The target is a Gnk2-homologous domain-containing protein from Linum, possibly just one domain of it. The site is mostly a beta sheet, both its face and an exposed edge strand, along with nearby loops and part of a helix.

Target sequence: MFAAGLSLCGRGVPQNPKTYFASVEKVLGELVHSTPGKDTFIDKAKSGKVSGAAACYTEKPATCKSCLQHTKARLERCKGSTSGGNFNEVCNMEFWRTGDN

The starting design is an 86-residue minibinder: LSAARLRLRNPRREILKIAKRYAANGGKDPEVESVSESESEYELYLDTKDEVIPIKKKSKIFRIIIKKLKTFRKTFRKIVEKVLSQ

The predicted pose of the binder on its target:
């Protein structure tokens, strides 16, 4: 459905992986839902120690949502890491530990 | 697209083009490969329709993509903060 994408996974390991990835799921799920509804098609979210951000490069909210759902699914590969990002030609989304950069 | 999003479009497309060329070349760097003595803090994967292709940490293409990705990430996060502060 979507063209090729690129995943970037950090190598940091969270201290409490179950809690950390629950926060990752919440942040990315919020971004999938909220970003298509923004005039800017850009949003950020935070939960626990996790921050995330997303952007869509389309003017169609449904295409943005579908792309972010796809991107979120691809970020499963970064499971066990404090940070990850995925992007393609339509959207990008990433998560990281708040305060890290 | 807004001006903020347009600034992100070309860097992202450039990175994807580089990664696609790497995959089309059978995972070989078209330039002389160099070996990094330090371990990268990142792993890179190209997702295609049917497969996931890791980009080798020892390749020159890996280092080029990581450098561009770090720049993209900084710009992206600055734009996110600017847009959402308005």
């Amino acid at each position: 459905m979507f063209a090729a994408g690129l995943s970037l996974c950090g190598r940091g390991v969270p201290q409490n992986p179950k809690t950390y990835f629950a926060s990752v799921e919440k942040v990315l799920g919020e971004l999938v839902h909220s970003t298509p509804g923004k005039d800017t098609f850009i949003d950020k979210a935070k939960s626990g120690k996790v921050s995330g951000a997303a952007a869509c490069y389309t003017e169609k909210p449904a295409t943005c949502k579908s792309c972010l759902q796809h991107t979120k699914a691809r970020l499963e590969r970064c499971k066990g890491s404090t940070s990850g990002g995925n992007f393609n030609e339509v959207c990008n989304m990433e998560f990281w530990r708040t305060g890290d950069n | 697209l807004s001006a903020a999003r347009l600034r992100l479009r070309n860097p992202r497309r450039e990175i994807l083009k580089i990664a696609k060329r790497y995959a089309a070349n059978g995972g070989k760097d078209p330039e002389v490969e160099s070996v990094s003595e330090s371990e990268s803090e990142y792993e890179l994967y190209l997702d295609t329709k049917d497969e996931v292709i890791p980009i080798k940490k020892k390749s020159k293409i890996f280092r080029i993509i990581i450098k561009k990705l770090k720049t993209f990430r900084k710009t992206f996060r600055k734009i996110v903060e600017k847009v959402l502060s308005q």

The binder's first strand pairs with the target's edge strand from G5 to C9. Its first helix lies against target Y57 and F87, and its third helix crosses the sheet toward target I42 and K44. All structures and outcomes here are computed rather than measured, with effects judged by comparing predicted interfaces. Every mutation is on the binder.

The first mutant is V80R, in the third helix, where valine rests on target I42, K44 and A53. With V80R, the binder is predicted to bind just about as before. Arginine keeps only A53, and the binder's first helix loses contact with target F87 while binder F72 gains it. These shifts may offset one another, and the starting design stays.

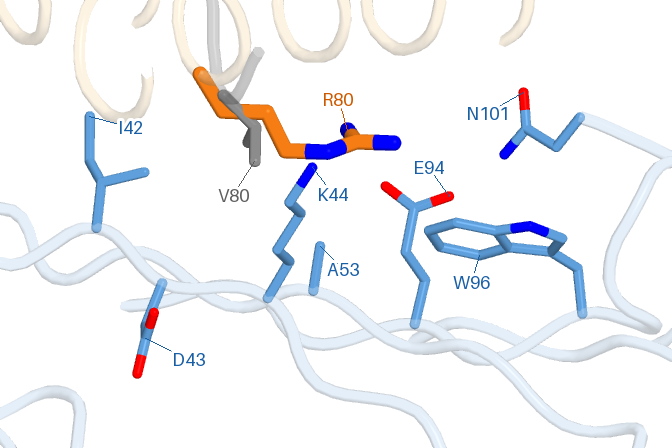
V80R near target I42, K44 and A53, with the old side chain gray, the new one orange and target residues blue. Here and below, any dashes link polar atoms that lie close in one sampled model; only those that persist from model to model count as bonds in the text.

D47E alters a strand residue that pairs with the backbone of target G5, hydrogen bonds to S7 and N86, and touches R74. The expected effect is that binding gets neither stronger nor weaker. Glutamate keeps all this and adds a salt bridge to R74, perhaps paid for by ordering a longer side chain. Aspartate stays.

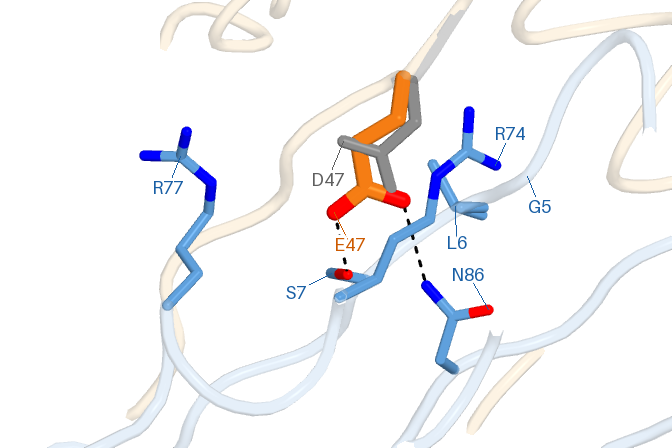
D47E with target G5, S7, R74 and N86.

R12E reverses a charge in the first helix, where arginine lies against target Y57, F87 and E89 and hydrogen bonds to the backbone of N88 and E89. It has no clear effect on predicted binding and is dropped. Glutamate loses those backbone bonds but still touches both rings and hydrogen bonds to Y57, suggesting that positive charge is dispensable here.

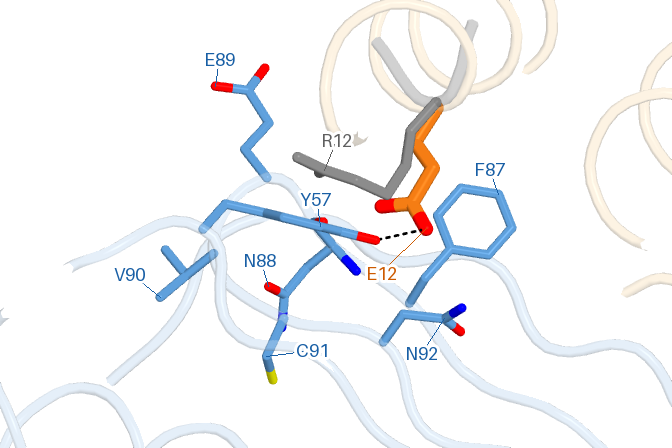
R12E with target Y57, F87, N88 and E89.

R13K changes the neighboring arginine, which only grazes target E89. This variant's computed affinity roughly matches the best design so far, so it is not kept. Lysine also just brushes E89, with the same charge.

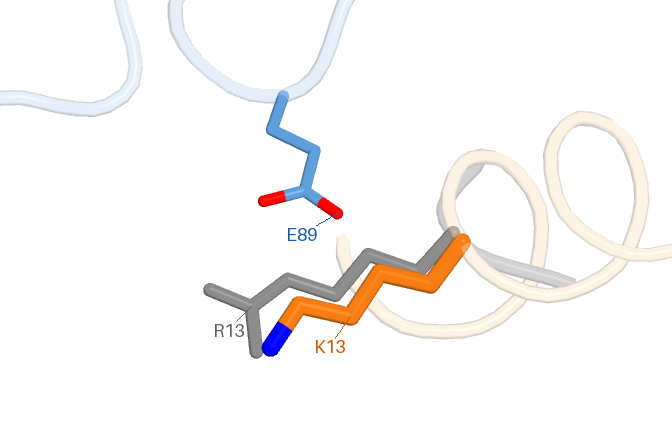
R13K beside target E89.

S40A is in the second helix, where serine has only glancing contact with target R11. The modeled complex suggests that S40A tightens binding, and it is carried forward. Alanine is just as peripheral, and binder L16 and F72 lose contact with target E89 and N92 respectively, so the contacts don't explain the gain. Alanine's preference for helices might steady the segment leading into the paired strand.

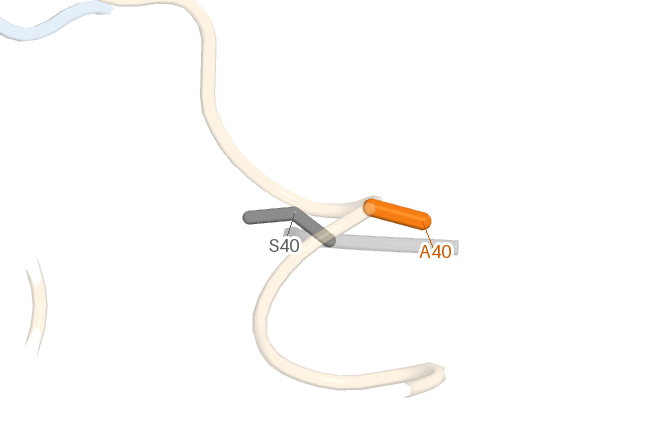
S40A, with no target residue near enough to be drawn.

Y45T replaces a strand tyrosine that pairs with the backbone of target S7 and lies against S7, C9 and R77. The variant is predicted to perform on par with the best design so far, and tyrosine stays. Threonine retains the backbone bond and the R77 packing, while binder D47 trades its bonds to target S7 and N86 for a salt bridge to R74. A small residue that favors strands seems sufficient.

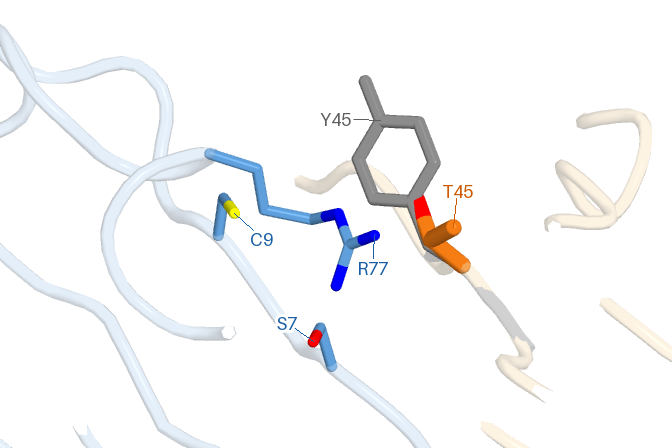
Y45T with target S7, C9 and R77.

L44R changes the adjacent leucine, which sits against target L8. With L44R, the binder is expected to bind far less avidly, so it is discarded. Arginine still reaches L8, but the salt bridge from binder E43 to target R11 disappears, as does the contact of binder F76 with target E94. The likely problem is a charge placed in hydrophobic packing.

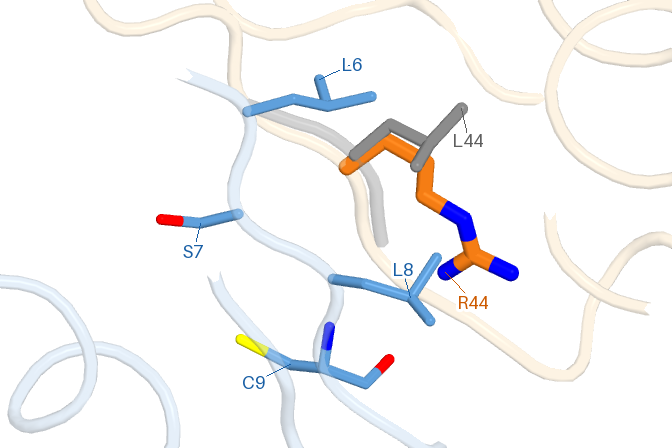
L44R with target L6, S7, L8 and C9.

V83F enlarges a residue near the end of the third helix that touches target T40 and I42. The predicted effect is that binding gets weaker, and valine is retained. Phenylalanine finds no stable contact, and binder V80 and E81 lose their packing with target I42 and K44 respectively. The ring is probably too large to settle here.

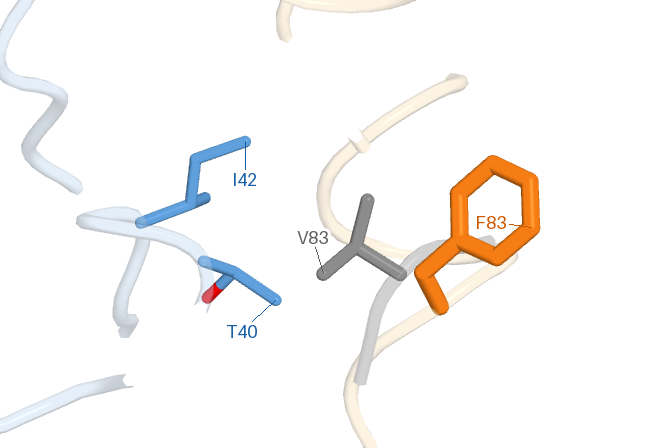
V83F with target T40 and I42.

L46T swaps a strand leucine that only skims target A4, G5 and L6. It weakens modeled binding and is dropped. Threonine remains marginal to the interface, but binder R12 and I15 come off target F87, and binder Y45 off target C9. Leucine may support the binder's own core and so position other residues.

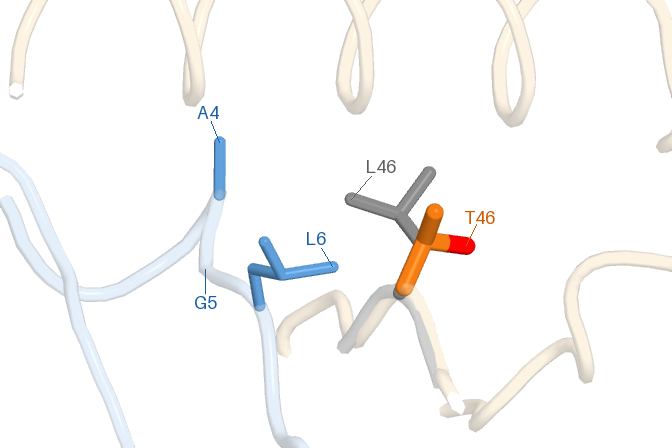
L46T with target A4, G5 and L6.

V80I adds a carbon to the valine contacting target I42, K44 and A53. Computed affinity decreases relative to the best design so far, so valine stays. Isoleucine keeps the same partners, while binder E81 stops packing against target K44. The contacts offer no clear explanation.

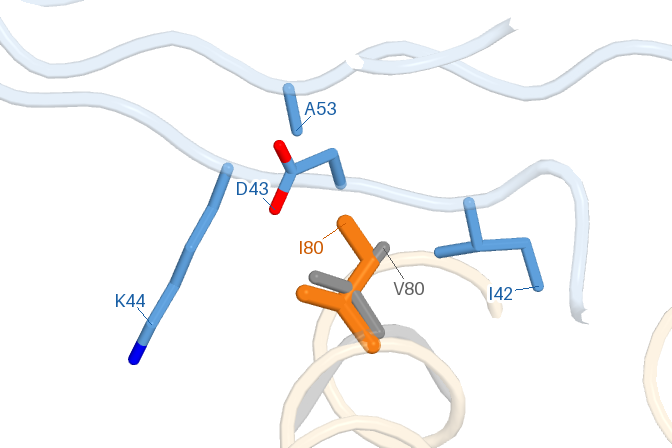
V80I with target I42, D43, K44 and A53.

L69F replaces a third-helix leucine nestled against target L6, L8 and F87. The modeled complex suggests that binding is essentially unchanged, and leucine is kept. Phenylalanine holds L8 and F87 but not L6, and binder Y42 loses target L8. The patch seems to accept a larger hydrophobic residue without rewarding it.

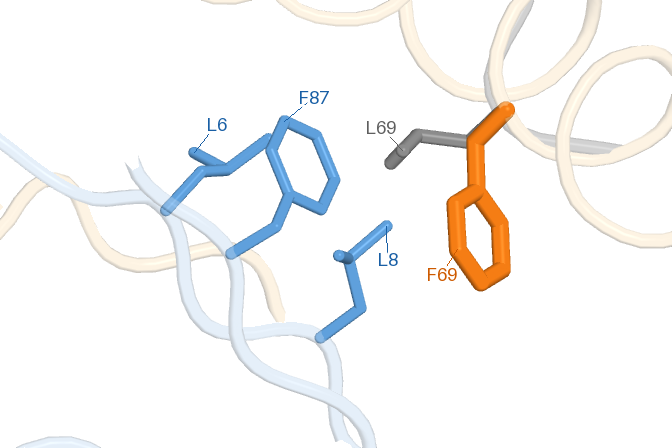
L69F with target L6, L8 and F87.

Y45Q returns to the tyrosine lying across target S7, C9 and R77. This variant is predicted to perform worse than the best design so far and is set aside. Glutamine keeps the backbone pairing but hydrogen bonds to R77 instead of packing against it. Since threonine was tolerated, strand preference and that packing may matter more than size.

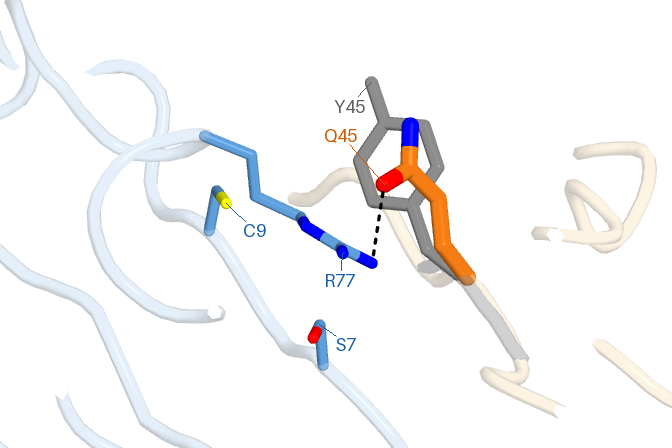
Y45Q with target S7, C9 and R77.

R12I replaces the arginine that now touches target Y57 and F87 and bonds to the backbone of N88 and E89. With R12I, the binder is predicted to bind more avidly, and the mutation is carried forward alongside S40A. Isoleucine contacts target Y57, F87, N88 and N92. Binder R9 gains target Y57, and binder L16 and L44 gain target L6, although binder I15 and L16 leave F87. A compact hydrophobic side chain probably suits this aromatic patch better than either arginine or glutamate.

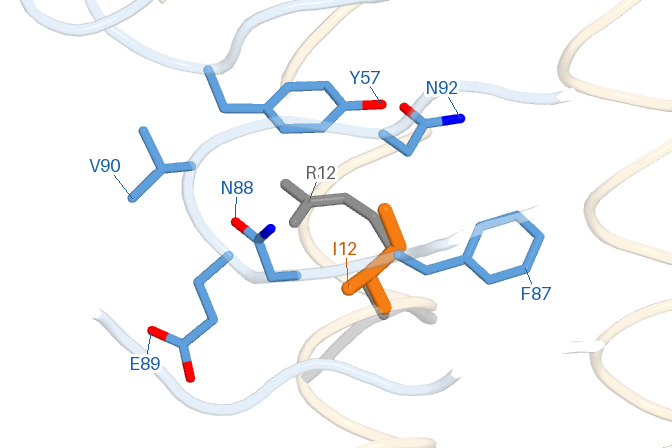
R12I with target Y57, F87, N88 and N92.

R9Q changes the first-helix arginine now leaning on target Y57. The expected effect is that binding gets neither stronger nor weaker, so arginine stays. Glutamine preserves that contact and adds a hydrogen bond to the backbone of target E89, which may do little more than replace one to water.

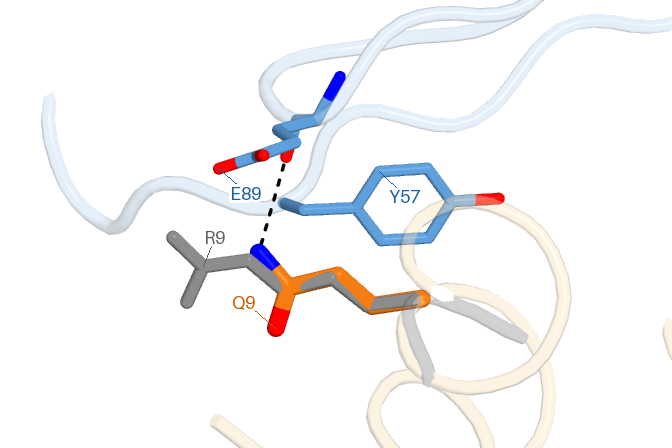
R9Q with target Y57 and E89.

L1M alters the N-terminal residue, which touches target Y57 and T58 and bonds through its backbone to E59. It has no appreciable effect on predicted binding and is not adopted. Methionine keeps only Y57, suggesting that the other terminal contacts contribute little.

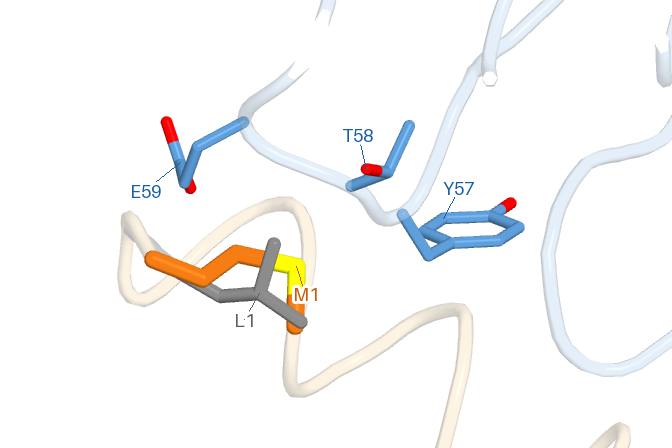
L1M with target Y57, T58 and E59.

V80I comes up again, now on S40A+R12I, where valine contacts target I42 and K44. This time computed affinity about matches the best design so far, and valine remains. Isoleucine touches only K44, binder V83 loses target I42, and binder E81 again loses its packing with K44. That last loss therefore seems insufficient to explain the earlier decline.

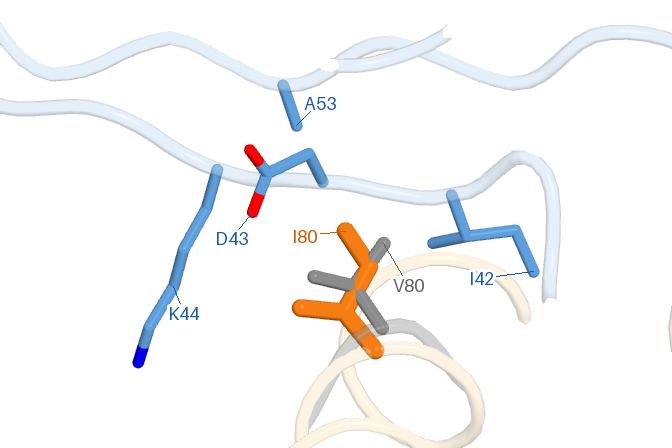
V80I with target I42, D43, K44 and A53.

The best design overall is S40A+R12I, predicted to bind far better than the start, with a confidently modeled interface: LSAARLRLRNPIREILKIAKRYAANGGKDPEVESVSESEAEYELYLDTKDEVIPIKKKSKIFRIIIKKLKTFRKTFRKIVEKVLSQ

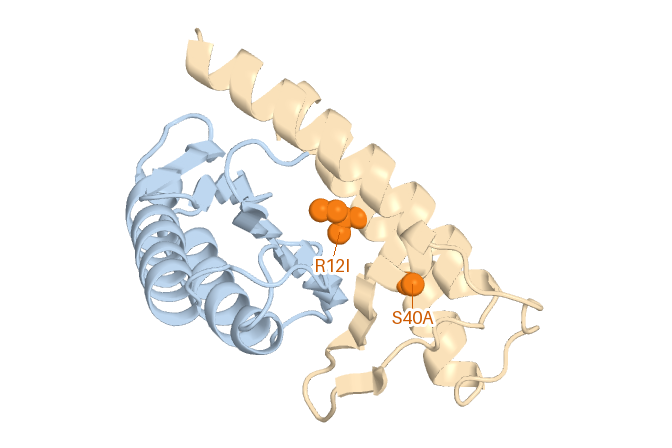
The final complex, with the target pale blue, the binder pale orange and the side chains of binder A40 and I12 as orange spheres.

For this target, the predictions favor a binder strand paired with the exposed edge and helices covering the sheet with modestly sized hydrophobic residues. On the binder's strand, that means leucine at 44 against target L6 and L8, leucine at 46, and tyrosine or threonine at 45 against target R77. Either acidic residue serves at 47, and alanine is preferred to serine at 40.

In the helices, they favor isoleucine at binder position 12 against target Y57 and F87, leucine or phenylalanine at 69, and valine at 83. Nothing tried beats valine at 80. Binder R5, E43, R77 and E81 form salt bridges with target E59, R11, E94 and K44 respectively, and binder F76 covers target A53 to A55, though no mutant tests these positions.

The clearest thing to avoid in the binder is arginine at 44, followed by threonine at 46, glutamine at 45, phenylalanine at 83 and, depending on background, isoleucine at 80. Extra hydrogen bonds or salt bridges alone bring no predicted gain in these mutants, so well-fitted nonpolar packing looks like the better priority.